Designing a minibinder against a Rhizobium transposase zinc-finger protein

The target is a transposase IS204/IS1001/IS1096/IS1165 zinc-finger domain-containing protein from Rhizobium, and the sequence used here may be just one domain of it.

Target sequence: MDVISASTLSSYANGSYYVKIACAHCRIKRFYDPVDLVQLCGNISVRRIARQFRCEQCNKKDYLTADLVSPPSKELVGMNVRRLVQIRIIRKPVWKDVKL

The site spans strands and their adjoining loops and helices, with a mix of charged, polar and nonpolar side chains. The binder is a helical protein of 74 residues.

Starting binder: GGNGSESEDERIIAGLIAEQLKKLRKYIAQASSPRARRLAREIRDVLYTLLAKRSPKLFKKVKEEEEEEEEAAN

Structure prediction before any mutation:
Amino acid sequence: MDVISASTLSSYANGSYYVKIACAHCRIKRFYDPVDLVQLCGNISVRRIARQFRCEQCNKKDYLTADLVSPPSKELVGMNVRRLVQIRIIRKPVWKDVKL
Amino acid sequence: GGNGSESEDERIIAGLIAEQLKKLRKYIAQASSPRARRLAREIRDVLYTLLAKRSPKLFKKVKEEEEEEEEAAN
């Protein structure tokens, strides 16, 4: 009875599905391939994907929504899909002064 | 001048919007027609924007309830 794994991103990787992430406040949206999101965030549920992002305009997480969509063929023509090209890992050092 | 009791009416209207979002979420989850589901999402997105701008606190609560119900649905 593993309920959480029943509707995770990998379940949709072989179909005509895209993940729409939208900011309800700024009314901007992006479409992603589920395979790319698994690589970036792991095999989590679609609804938890929005928590991993910030709106590129207002820089907040609070208004993001995520949906699994399967657009008809007519709407796929010309639809922009944001593809994952590279994941860069940035090291942020934390320092502490210690008196000897 | 501009200071009325609009906050009570706005609270009532925001509550009505939140109720409709709850109904739309259930419809979207169960709809068999891809076109109907997509239209329902468009309506939901308009209501999301209205609620997010008018009552951010209630919008966050609605979003949290949606996530909790989907986790509990199985």

None of these binders has been made or tested, so every structure and outcome is a computed prediction. Each mutant is compared with the baseline, the best design up to that point, and every mutation is in the binder.

Q: The starting binder has no reliable placement on the target, so P56, in its third helix, has no contacts we can assign. Does P56R make it a better binder?

A: Yes, the prediction is that it does, and P56R enters the baseline. The binder now settles on the site, with R56 lying against target Y63 and forming a salt bridge with target D62, though it is also near the positive target K60. A long side chain probably offers an anchor that proline cannot, and removing proline may also suit the helix.

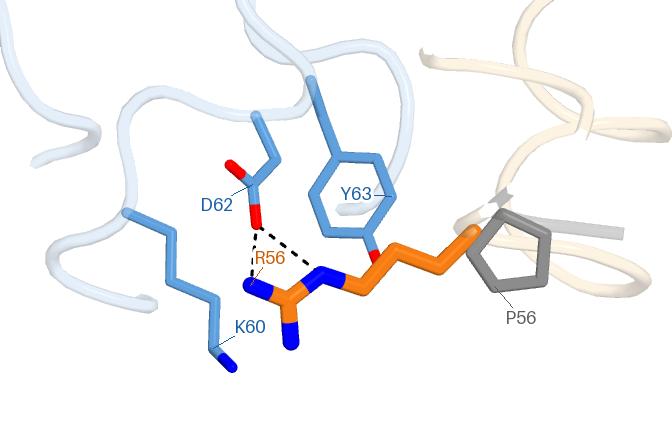
P56R beside target K60, D62 and Y63, with the old side chain in gray, the new one in orange and target residues in blue. Throughout, dashed lines are the polar contacts of just the one model drawn; the text goes by what most predictions agree on, which may be fewer bonds.

Q: Binder K53, in the second helix, only grazes target H25. Does K53E render the binder less effective at binding the target?

A: Yes, it is predicted to be less effective, and K53 stays. The mutant cannot be placed reliably. So light a contact does not explain the loss, though reversing a charge could disturb the binder itself.

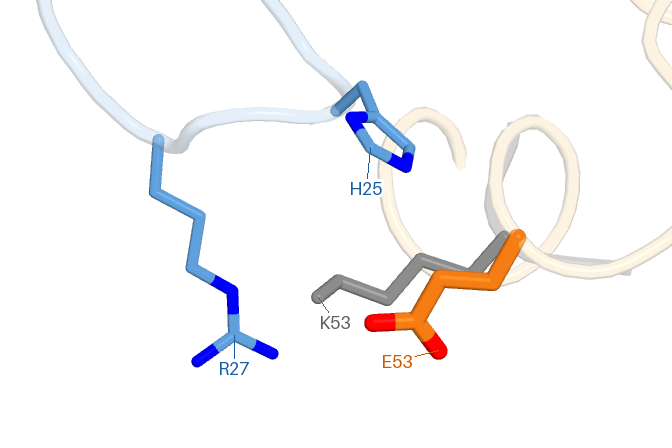
K53E with target H25 and R27.

Q: Binder R44, in the same helix, forms a salt bridge with target D67 and sits near the like charge of target K20. Would the binder bind better or worse after R44D?

A: Much worse, by the prediction, so R44 is kept. No dependable binding position remains. Aspartate removes the salt bridge and would bring a negative charge toward D67, which probably outweighs any relief near K20.

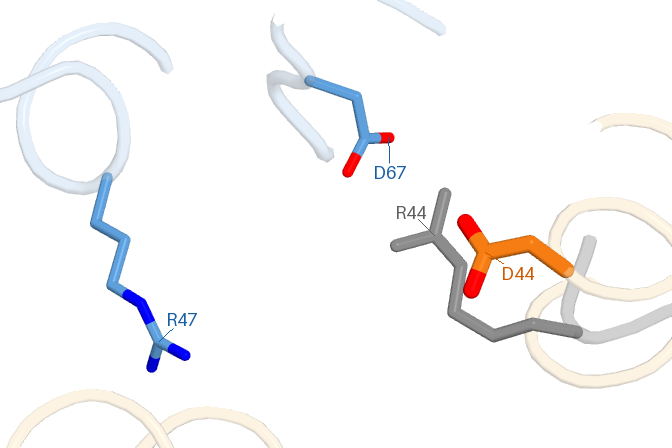
R44D with target R47 and D67.

Q: In the second helix, binder R41 hydrogen-bonds to the backbone of target L68, and binder A52 rests against target A24, H25 and Y63. Do R41I and A52V together make a better binder?

A: Yes, they are predicted to, and both carry forward. I41 lies against target D67, V52 against target H25 and Y63, and the whole binder shifts. Binder R37 takes over the bond to the L68 backbone, while binder R38 reaches target P71 and pairs with target E75. Binder R44 moves away from target K20, but binder R56 loses its salt bridge and binder K63 its bond to the backbone of target L64. The new seating may fit better overall, but neither mutation can be credited alone.

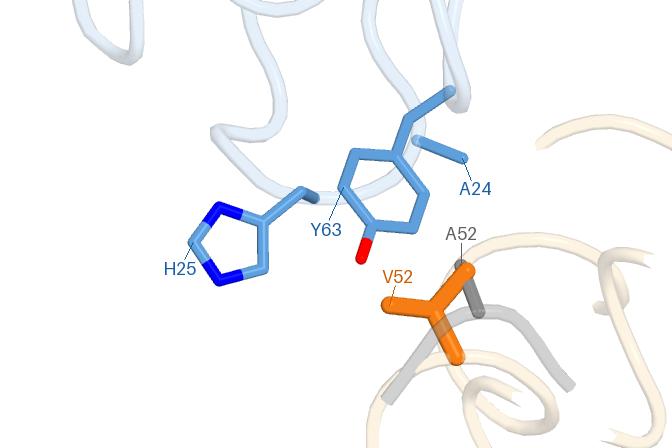
A52V with target A24, H25 and Y63.

Q: Binder I41 now leans on target D67. Does I41L leave the binder less effective?

A: Yes, less effective in the model, and isoleucine remains. L41 still touches D67, but binder R38 loses contact with target P71. Leucine branches farther from the backbone than its isomer, and that difference in shape may alter how the helix sits.

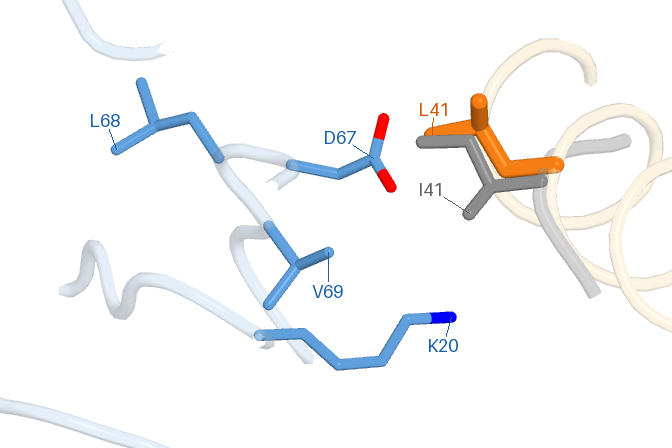
I41L with target K20, D67, L68 and V69.

Q: Binder T49, also in the second helix, hydrogen-bonds to the backbone of target A24 and touches target R27. Would binding be better or worse after T49I?

A: Better, according to the prediction, and T49I joins the baseline. I49 fits against both A24 and R27, and binder R38 gains a contact with target V69. Isoleucine keeps threonine's branching near the backbone while adding nonpolar surface, which seems to be worth more here than the hydrogen bond.

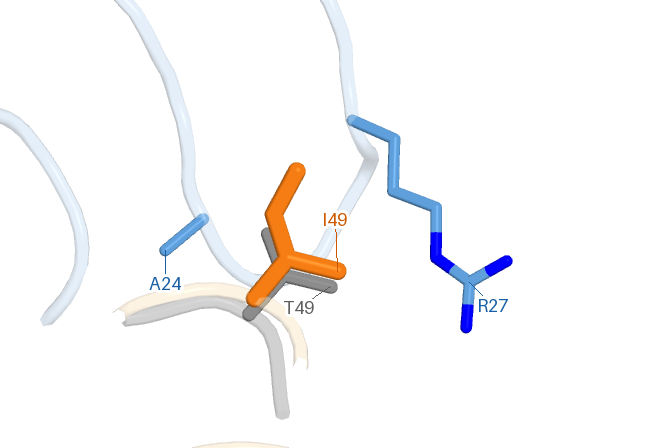
T49I with target A24 and R27.

Q: Along that helix, binder E42 is near the like charge of target E75. Binder D45 forms a salt bridge with target K20, while lying close to the negative target D67. Do E42D and D45S make a better binder?

A: No, a worse one is predicted, and neither is kept. D42 just brushes K20, S45 makes a hydrogen bond to it, and binder R38 comes off target P71. Trading a salt bridge for a neutral bond is a plausible cost, and both new residues are poorer helix formers, but their effects cannot be separated.

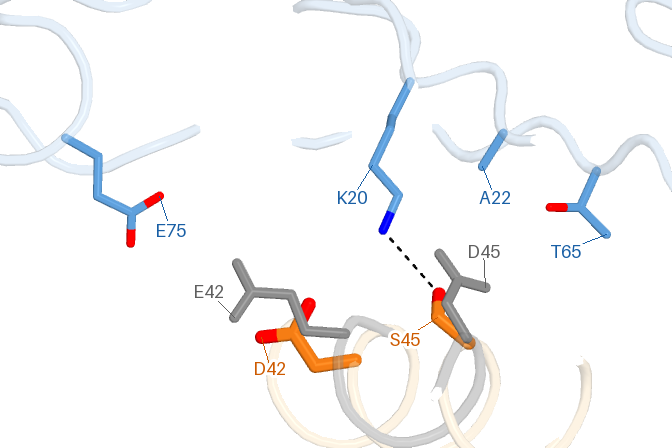
D45S and E42D with target K20, A22, T65 and E75.

Q: In the present baseline, binder K53 lies near target R27, positive beside positive. Does K53E make the binder less effective in this setting?

A: Yes, far less effective by prediction, so lysine stays. One might expect a new salt bridge, yet the mutant again has no reliable placement. The contacts do not explain this, and it shows that a nearby like charge is not enough reason to reverse a residue's charge.

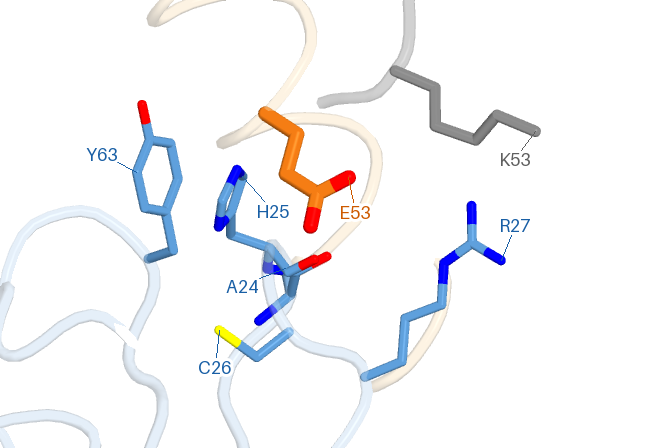
K53E, laid onto the baseline's pose, with target A24, H25, C26, R27 and Y63.

Q: Binder I49 sits against target A24 and R27. Would the binder bind better or worse after I49L?

A: Far worse, the model suggests, and I49 is retained. With leucine, the binder's position becomes uncertain. Nonpolar character alone is evidently insufficient. Threonine and isoleucine both branch at the first side-chain carbon and both support a defined complex, so that shape may be what this spot needs.

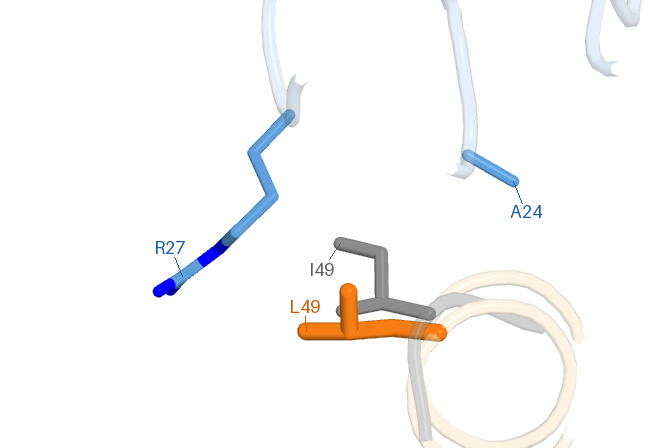
I49L with target A24 and R27.

Q: Binder D45 pairs with target K20 near target D67, and binder V52 contacts target A24, H25 and Y63. Do D45Q and V52P improve the binder?

A: No, the predicted result is a much worse binder, and both are dropped. No trustworthy complex emerges. Glutamine gives up the charge that pairs with K20, and proline, lacking a backbone NH, may distort the second helix. Either could be responsible.

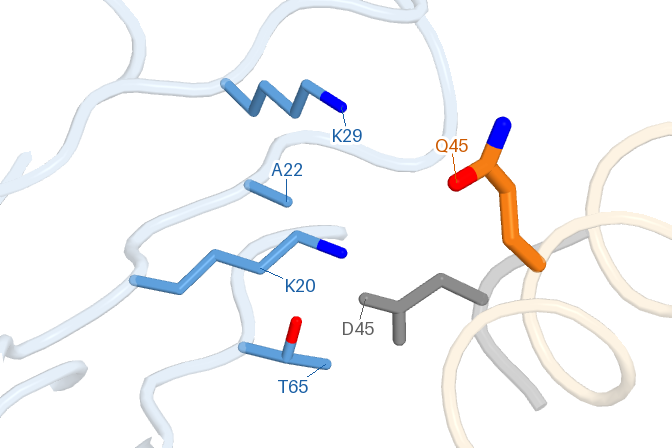
D45Q, laid onto the baseline's pose, with target K20, A22, K29 and T65.

Q: Binder S32 lies in a loop and makes no lasting contact with the target. Does S32K render the binder less effective?

A: No, it is expected to be about equally effective, and the baseline is unchanged. K32 also makes no lasting contact, which is probably why the added charge matters so little.

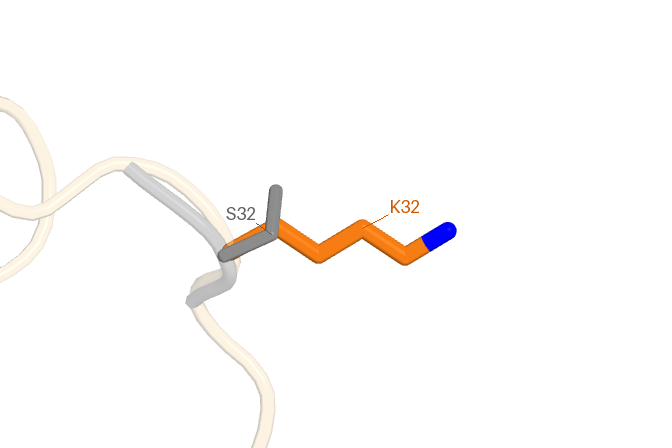
S32K, with no target residue close enough to be drawn.

Q: Binder D45 holds its salt bridge to target K20 beside target D67, and one turn along, binder Y48 rests on target T65. Would binding be better or worse after D45E and Y48F?

A: Much worse in the prediction, so neither is adopted. Locally little changes: E45 keeps the salt bridge, lies against K20 and remains near D67, while F48 still rests on T65. Elsewhere, binder I41 gains target V69, and binder K63 bonds to the backbone of target D62 and L64. However, binder R38 loses target V69 and P71, and binder V52 loses target H25. The longer acid or the missing hydroxyl may unsettle both ends of the helix, though the contacts do not fully explain so large a drop.

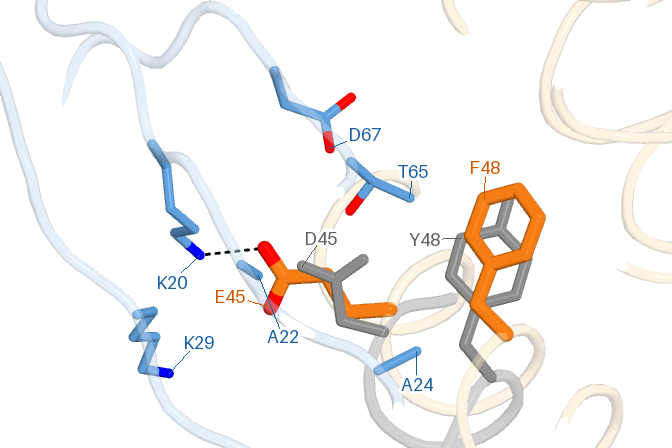
D45E and Y48F with target K20, A22, A24, K29, T65 and D67.

Q: In the third helix, binder F59 lies against target Y63 and binder A73 against target M1. Do F59L and A73L make a better binder?

A: No, a far worse one is predicted, and the original residues stay. The mutant has no convincing placement. Leucine may be a poor substitute for an aromatic ring beside Y63, or too bulky beside M1, and this pair cannot tell us which.

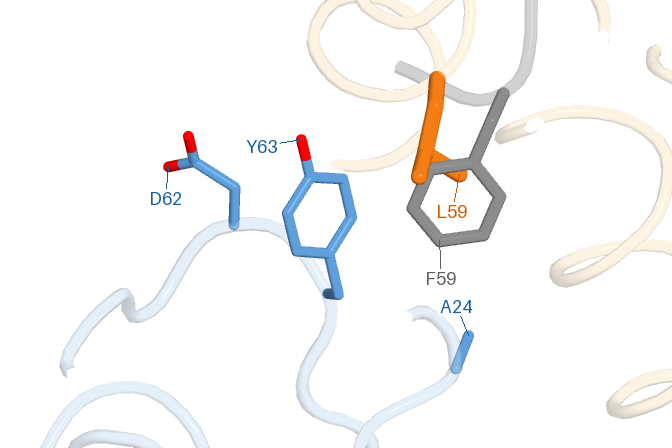
F59L with target A24, D62 and Y63.

Q: Binder R38, early in the second helix, touches target V69 and P71 and forms a salt bridge with target E75. Binder E42 sits near that same negative charge. Do R38F and E42Q render the binder less effective?

A: No, it is predicted to be far more effective, and both enter the baseline. F38 spreads across target V69, P71, P72 and E75, Q42 lightly touches target K20 and E75, and binder I41 gains target V69. An aromatic ring plausibly suits this valine and proline surface well enough to repay the lost salt bridge. Removing the charge at 42 could also help, and this mutant alone cannot divide the credit.

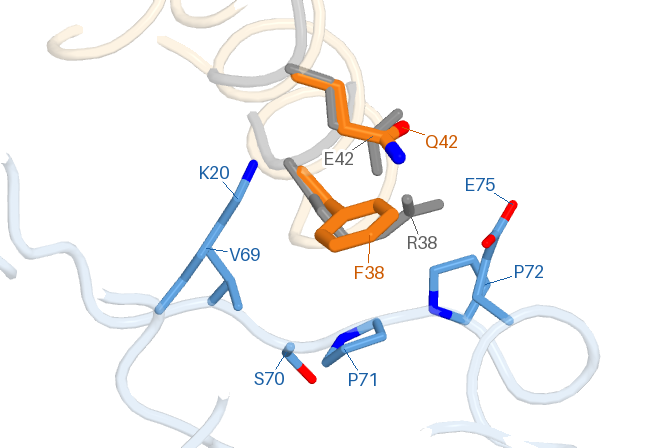
R38F and E42Q with target K20, V69, S70, P71, P72 and E75.

Q: Binder P34, a turn earlier, skims target Y17 and S70, while binder F38 covers target V69, P71, P72 and E75. Would the binder bind better or worse after P34F and F38Q?

A: Neither; predicted binding is similar, and the baseline stands. F34 contacts target I4, Y17, L68, V69 and S70. Q38 touches V69 and S70 and hydrogen-bonds to the S70 backbone. The backbone of binder E70 gains a bond to target R47, while binder I41 loses target V69 and binder F59 loses target A24. The ring gained at 34 may make up for the ring lost at 38.

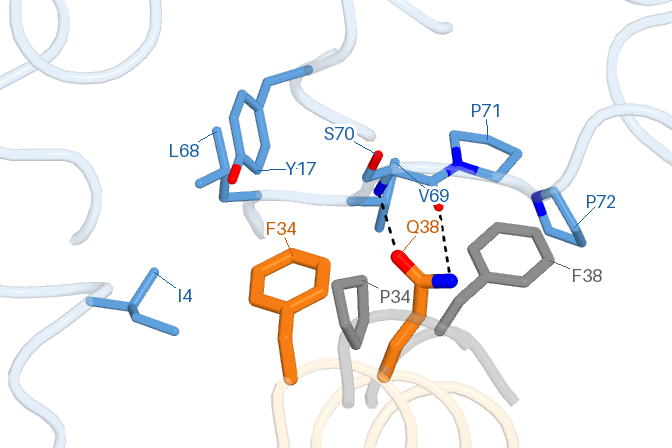
F38Q and P34F with target I4, Y17, L68, V69, S70, P71 and P72.

Q: Binder Q42 makes only glancing contact with target K20 and E75. Does Q42E make this a better binder?

A: No, it is predicted to be about the same, and Q42 stays. E42 again sits near the like charge of E75, at little apparent cost. Because this undoes half of the earlier R38F and E42Q pair, it points to R38F as the main source of that large gain.

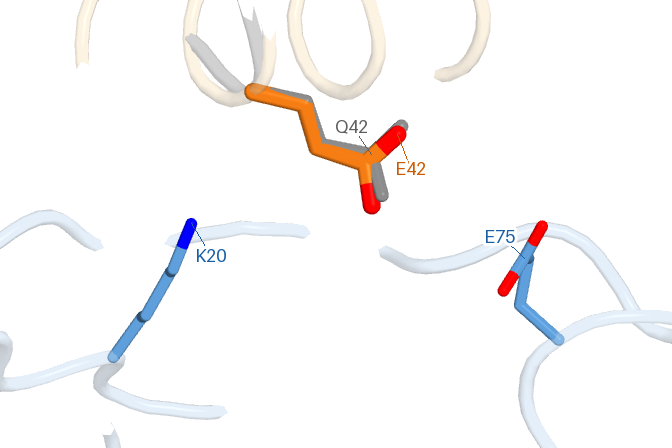
Q42E with target K20 and E75.

The best design overall carries R38F, R41I, E42Q, T49I, A52V and P56R. It is predicted to bind far better than the starting binder, with a confidently modelled interface.

Final binder: GGNGSESEDERIIAGLIAEQLKKLRKYIAQASSPRARFLAIQIRDVLYILLVKRSRKLFKKVKEEEEEEEEAAN

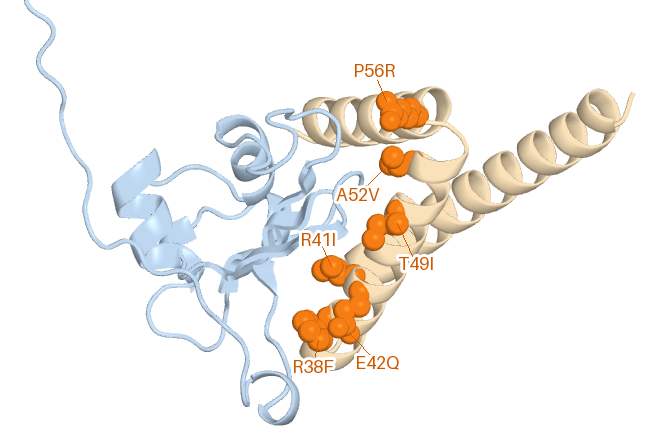
The final complex, with the target in pale blue, the binder in pale orange and side chains that differ from the start as orange spheres.

What does this target want? The predictions favor a binder whose second helix carries most of the interface. At one end, they favor an aromatic ring at binder 38 over target V69, P71 and P72, with a ring at 34 as a possible alternative. They prefer isoleucine at binder 41, against target D67 and V69, and at binder 49, against target A24 and R27. At the far end, binder V52, R56 and F59 gather around target Y63, although only the arginine was tried alone.

Among the polar contacts, the predictions favor arginine at binder 44 for target D67 and keeping aspartate at binder 45 for target K20, though every change at 45 came with a second mutation. The modelled interface also pairs binder R37 with target D2, binder K60 with target D62, and binder E71 with target R51. Binder positions 32 and 42 tolerate a change of charge. The predictions argue against leucine at 41 or 49, aspartate at 44 and glutamate at 53 and, less certainly, against proline at 52 or disturbing binder Y48, F59 and A73.